The starting design is a 94-residue minibinder that lays its first and fourth helices against a DUF1428 domain-containing protein from Marinovum sp.

Target sequence: MYIEGLVIPVKKDRLEDYRIWAERLAQVFLDHGATRVVESVGHGLEQGKLTSFPRAVMLEDDEVAVFSWMEFPDKETRDTGMTAAFEDPRMGNTDDMPMDGKRIIFGGFETLVDRS

Starting design: MSEEERRRRREKRNLLELLAYFLRAFMRYINDEEIREILRRLEENPDDLDLEELKELFKEVYDIAKEYYEKNKENSSMFDLLFRFMDQYYREFQ

Predicted complex (target, then binder):
Amino acid sequence: MYIEGLVIPVKKDRLEDYRIWAERLAQVFLDHGATRVVESVGHGLEQGKLTSFPRAVMLEDDEVAVFSWMEFPDKETRDTGMTAAFEDPRMGNTDDMPMDGKRIIFGGFETLVDRS
Amino acid sequence: MSEEERRRRREKRNLLELLAYFLRAFMRYINDEEIREILRRLEENPDDLDLEELKELFKEVYDIAKEYYEKNKENSSMFDLLFRFMDQYYREFQ
Repeated sequence: MYIEGLVIPVKKDRLEDYRIWAERLAQVFLDHGATRVVESVGHGLEQGKLTSFPRAVMLEDDEVAVFSWMEFPDKETRDTGMTAAFEDPRMGNTDDMPMDGKRIIFGGFETLVDRS
Repeated sequence: MSEEERRRRREKRNLLELLAYFLRAFMRYINDEEIREILRRLEENPDDLDLEELKELFKEVYDIAKEYYEKNKENSSMFDLLFRFMDQYYREFQ
């Protein structure tokens, strides 16, 4: 299993717009090889002295941090699936993004422990 | 066929598929004639290049995408995300 992990700053008053947008994108990723997509809104996140989820995305006072991930069977499926999703018309255009894309952090993670 | 030959053949297939997807995604956001021509060639003659030639072509596409990204046009947040994903993948070549 391979994980694409994301932290996304979202304006509190745009969270419903984000949910709608994220629901559409979740289906795009599932159609392109993802096996699970989870979107989670931060709750009581610490600011930390050195680092934290809020600091990682320069979270503003009027924002929430969304912690998201996508599961893929393996890295090769994640590589092609992510690229195919960007090509998919359902990704929309840049004017439809309900957040500041420049502050999104994301990356791939190999599973180290997988218990269910 | 040796284990190494099988691995290189699989790697070539994967890179060809990935590069084609990157080119098509690129064209969704930025209309560039050189990118369009590269995509046309890959789609019409997918076996024309060997693995090392495909890696060199990937670097060529990466360099073009990087120029668009670095110009700071603020024209597309989605293109920026595409490039940042491509950049993560490209670092794995190194």

The binder's first helix follows the target's surface from D79 to E87. Its fourth helix sets M78, L81 and F85 against a hydrophobic patch around target F86, while binder R84 and Q88 hydrogen-bond to the target's backbone.

All structures here are predicted, and every statement about binding is computed from them rather than measured. Each step makes one or more swaps in the parent sequence, meaning the best design so far. Residues belong to the binder unless marked as the target's.

Step 1. What does R84→K/F93→L do to the starting design?

Result: The pair is expected to reduce affinity and is dropped. Like the arginine, K84 touches target F106 and hydrogen-bonds to the backbone of target I104, and it adds backbone bonds to target G101 and K102. Position 93 has no steady contact in either form. Elsewhere, E17 and Y21 lose target T80, which may offset the added bonds.

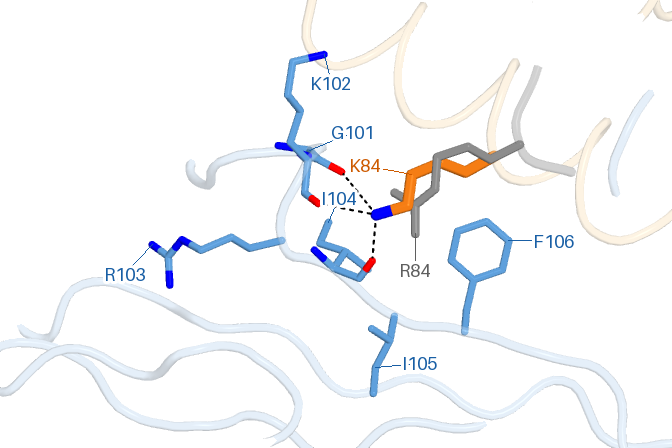
R84→K beside target G101, K102, I104 and F106, with the old side chain gray, the new one orange and target residues blue. Throughout, dashed lines are the polar contacts of just the one model drawn; the discussion ignores those that don't recur across predictions.

Step 2. How does D80→Q/L82→W/F85→S fare?

Result: These swaps are expected to reduce affinity sharply, so the parent sequence stands. F85 lay against target R78, D79, M82 and F86, whereas the small, polar serine meets only target F106. W82 merely grazes target F86, where leucine rested, and Q80 settles against target K102. Losing the aromatic ring is a likely cause, though it is not isolated.

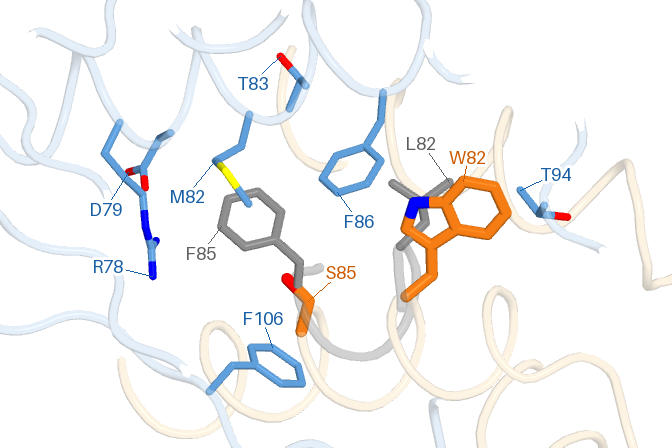
F85→S and L82→W with target R78, D79, M82, F86 and F106.

Step 3. What follows from N14→L/L81→I?

Result: This pair is expected to enhance affinity, and both swaps enter the parent sequence. N14 only brushed target E76, but L14 rests on target D79. I81 keeps target M97, I104 and F106 while trading target F86 for G101, and Y21 now reaches target F86. A closer nonpolar fit on either helix could account for the gain.

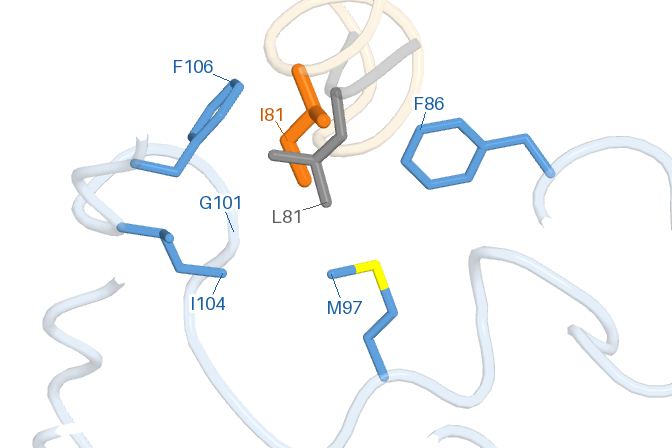
L81→I among target F86, M97, G101, I104 and F106.

Step 4. What is the effect of R24→K/D80→S?

Result: Predicted affinity is about the same, and neither swap is kept. K24 gives up the arginine's salt bridge to target E87, while S80 touches target K102 as the aspartate did. That bridge appears dispensable.

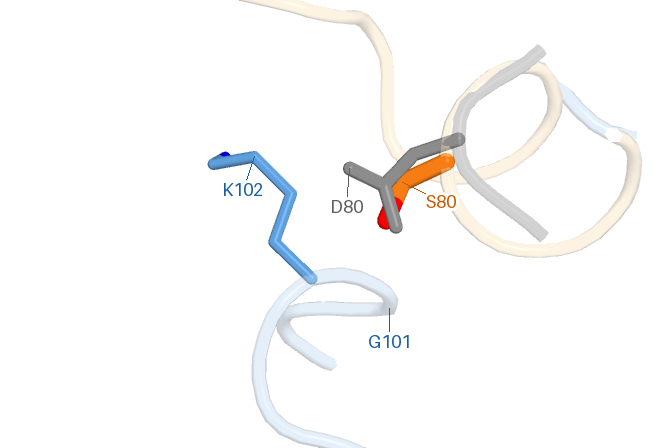
D80→S near target G101 and K102.

Step 5. What happens with M78→W?

Result: Tryptophan is expected to enhance affinity and is carried forward. In the current parent sequence, methionine contacts only target T94. The broad indole ring keeps that contact and adds target F86, M91 and M97. This lone swap earns the credit, probably by covering more of the hydrophobic patch.

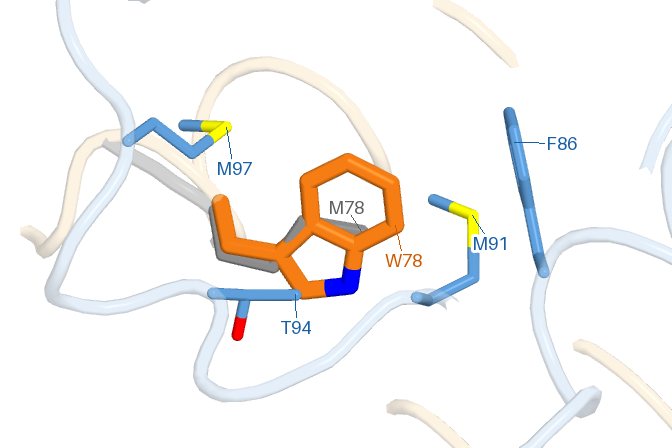
M78→W with target F86, M91, T94 and M97.

Step 6. How does E17→R/N75→V compare with the parent sequence?

Result: It is expected to leave affinity essentially unchanged and is set aside. Where glutamate hardly reached target T80, R17 lies against it and hydrogen-bonds to its backbone and to target T83. Loop position 75 bonds to target K102 through its own backbone, which valine preserves. The new bonds may only repay the cost of displacing water.

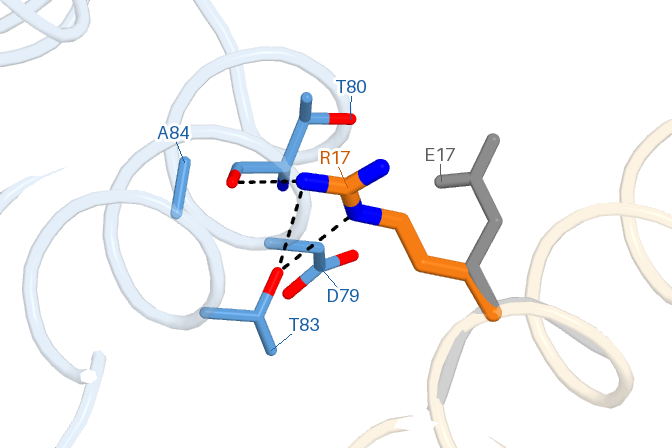
E17→R beside target D79, T80, T83 and A84.

Step 7. What comes of E17→R/Y21→F/D80→A?

Result: Together they are expected to enhance affinity, and all three join the parent sequence. R17 again bonds to target T80 and T83. F21 keeps the tyrosine's contacts with target T83, F86 and E87, and A80 largely withdraws from target K102. Elsewhere, R28 gains a hydrogen bond to target T94 and a salt bridge to target D95. Step 6 suggests that R17 is not enough, but no swap can be credited separately.

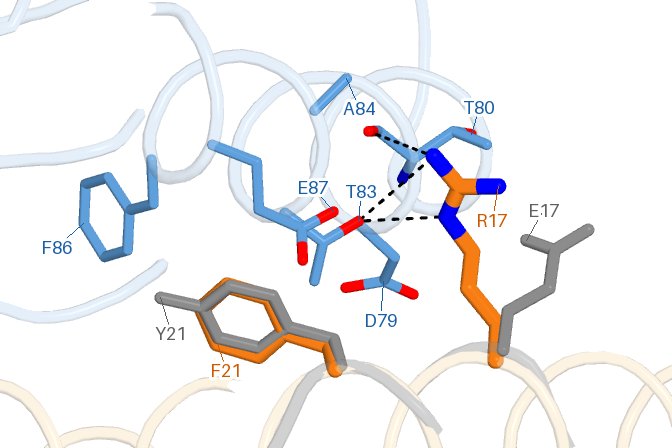
Y21→F and E17→R with target T80, T83, F86 and E87.

Step 8. Where does R84→K/F85→R/F93→L lead?

Result: The trio is expected to reduce affinity greatly and is discarded. K84 adds the backbone bonds seen in step 1, and L93 stays clear of the target. R85 keeps the ring's neighbors, target M82, F86 and F106, and forms a salt bridge with target E4. Placing a charge among those nonpolar groups may cost more than the bridge returns, although the other two swaps were already unfavorable together.

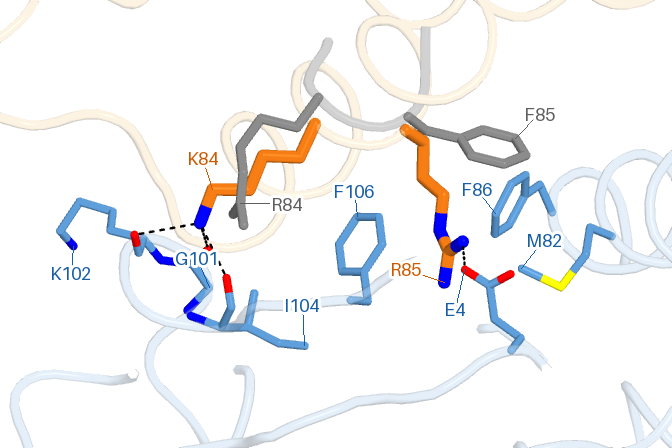
F85→R and R84→K with target E4, M82, F86, I104 and F106.

Step 9. What does K73→P do?

Result: Affinity is expected to hold steady, and lysine stays. K73 has no lasting target contact, while the backbone of P73 hydrogen-bonds to target K102. Proline restricts a loop's motion, but neither that nor the bond seems to matter much here.

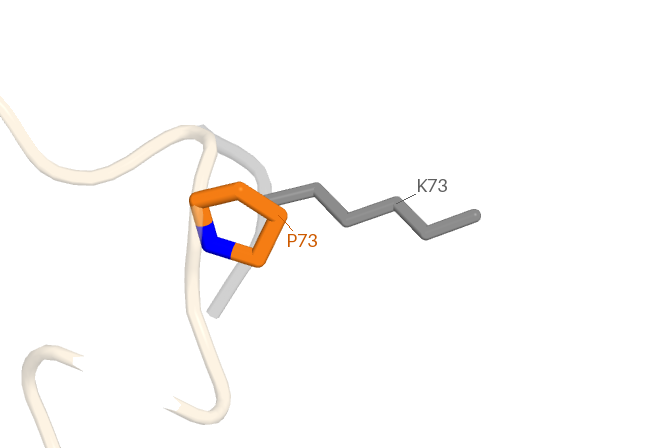
K73→P, with no target residue close enough to be drawn.

Step 10. How does the design respond to E92→G?

Result: Glycine is expected to reduce affinity, so glutamate remains. The swap removes a salt bridge to target K75. That lost attraction is a plausible cause, as is glycine's tendency to destabilize a helix.

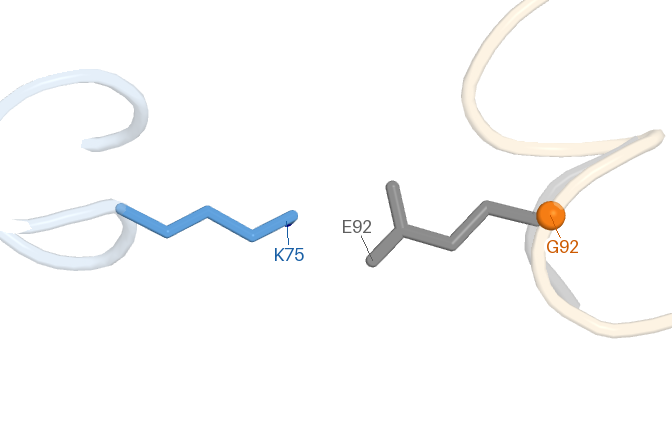
E92→G beside target K75.

Step 11. What is the outcome of L14→F/L18→V/F21→Y?

Result: A large reduction in affinity is expected, and the parent sequence is retained. F14 spreads from target D79 onto E76 and T80, while V18, like leucine, only skims the surface. Y21 exchanges target F86 for A84. R17 loses its hydrogen bond to target T83, and R28 its bond to target T94. The bulkier rings may shift the first helix, but the swaps cannot be judged individually.

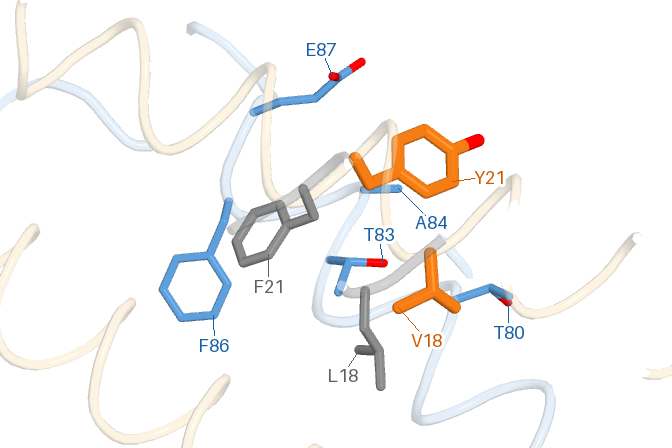
F21→Y and L18→V with target T80, T83, A84, F86 and E87.

Step 12. What happens with R28→K?

Result: The swap is expected to leave affinity about where it was and is not adopted. Lysine loses both the hydrogen bond to target T94 and the salt bridge to target D95. These links thus seem to add little, making them a doubtful explanation for step 7.

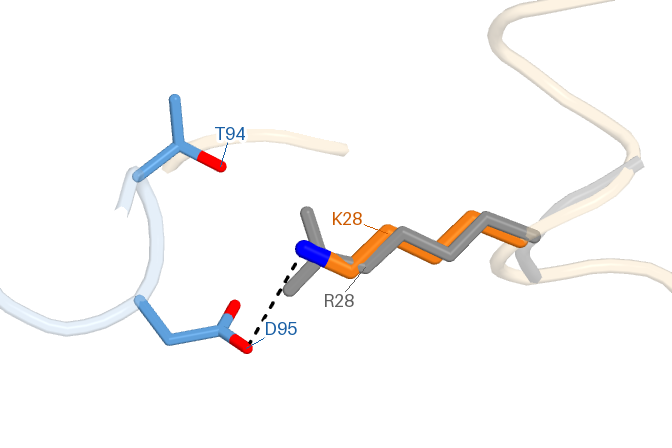
R28→K near target T94 and D95.

Step 13. How does Y29→R/F85→R fare?

Result: The two arginines are expected to reduce affinity and are dropped. Y29 only brushed target T94. R29 forms a salt bridge with target D95, but R28 loses its links to target T94 and D95. R85 again pairs with target E4 amid nonpolar neighbors, and here it also sits near target R78, whose like charge may repel it.

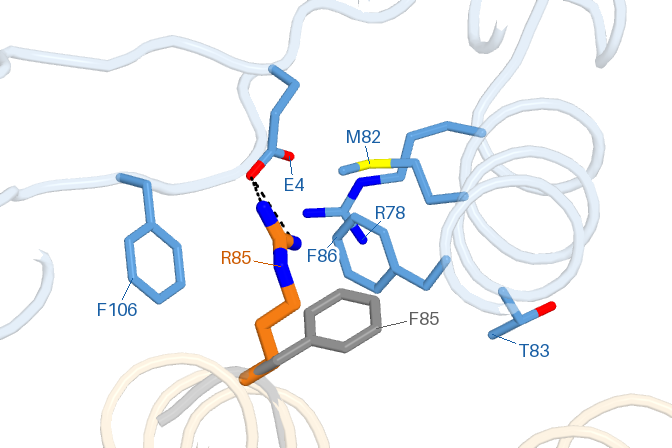
F85→R among target E4, R78, M82, F86 and F106.

Step 14. What follows from L18→Q/F85→R?

Result: This combination is expected to reduce affinity substantially, leaving the parent sequence in place. Position 18 stays at the margin of the interface. R85 lies near target E4 and R78 and lacks the phenylalanine's contact with target M82, while I81 loses target F106. A disturbed hydrophobic patch is a reasonable inference, though glutamine may contribute.

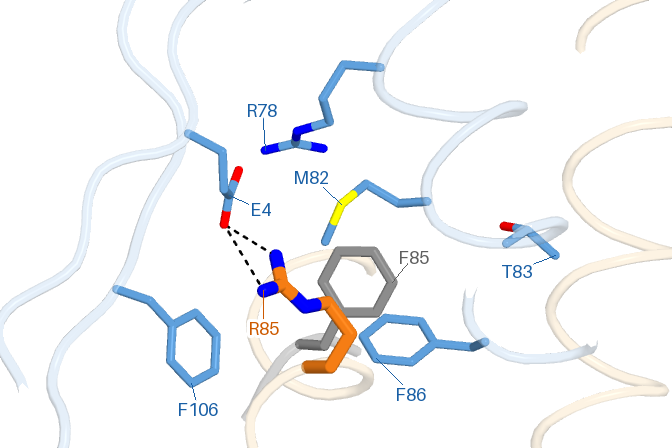
F85→R with target E4, R78, M82, T83, F86 and F106.

Step 15. What is the effect of K73→P/Q88→N?

Result: No appreciable change in affinity is expected, and the pair is not kept. P73 makes only glancing contact with target K102. The shorter N88 no longer rests against target F106 but still hydrogen-bonds to its backbone, and R84 gains backbone bonds to target G101 and K102. These bonds may make up for the lost contact.

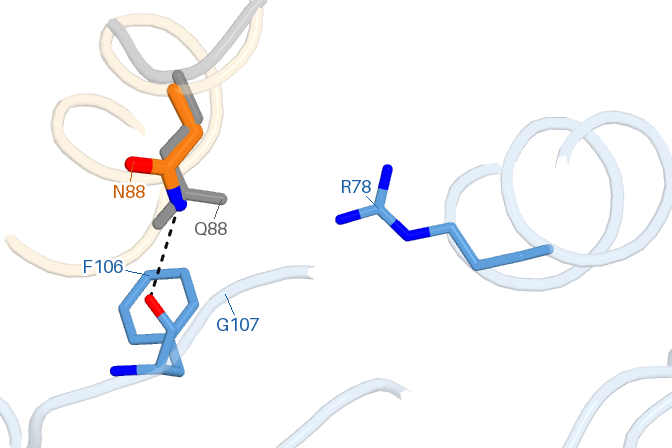
Q88→N beside target R78, F106 and G107.

Step 16. What comes of R28→K/F85→I/Q88→D?

Result: The set is expected to reduce affinity and is rejected. K28 loses target T94 and D95, which was tolerated in step 12. I85 retains target M82, F86 and F106, though W78 loses target M91. D88 loses the backbone bond to target F106, perhaps because aspartate lacks the amide's hydrogen-bond donor. Either I85 or D88 could be responsible.

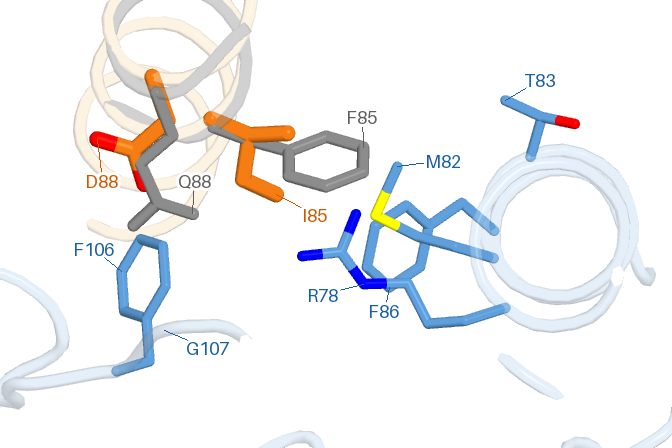
F85→I and Q88→D with target R78, M82, F86 and F106.

The best design overall comes from step 7. It carries N14→L/E17→R/Y21→F/M78→W/D80→A/L81→I, which together are expected to enhance affinity greatly over the start, and its interface is predicted with confidence.

Final design: MSEEERRRRREKRLLLRLLAFFLRAFMRYINDEEIREILRRLEENPDDLDLEELKELFKEVYDIAKEYYEKNKENSSWFAILFRFMDQYYREFQ

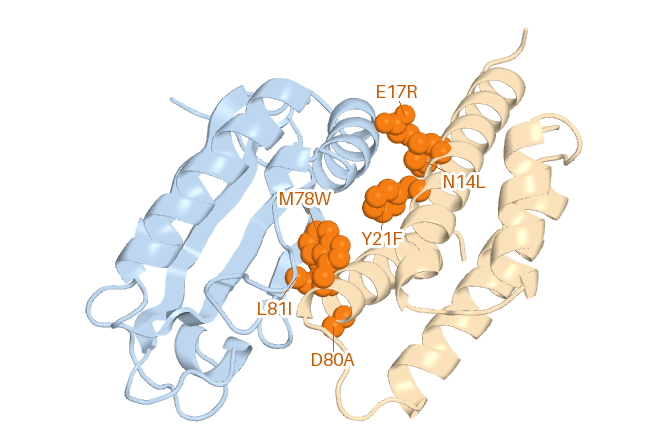
The whole final complex, with the target pale blue, the binder pale orange and side chains that differ from the start as orange spheres.

Against this target, the predictions favor a hydrophobic center covering target M82, F86, M91, M97 and F106. Tryptophan at binder position 78 has the clearest support, joined by phenylalanine at 85. I81, L14, F21 and R17 belong to favorable combinations, without individual proof.

Around that center, the predictions favor glutamate at 92 facing target K75, arginine at 84 bonding to the backbone of target I104, and an amide at 88 bonding to the backbone of target F106. The salt bridges from R24 and R28 appear optional, and loop positions 73 and 75 tolerate the swaps tried.

The models argue against glycine at 92, the combined F14, V18 and Y21, and replacing F85. Every design with serine, arginine or isoleucine at 85 has lower predicted affinity, although each carries other swaps too. Extra polar bonds alone are a poor guide, especially when they bring a charge into the hydrophobic center.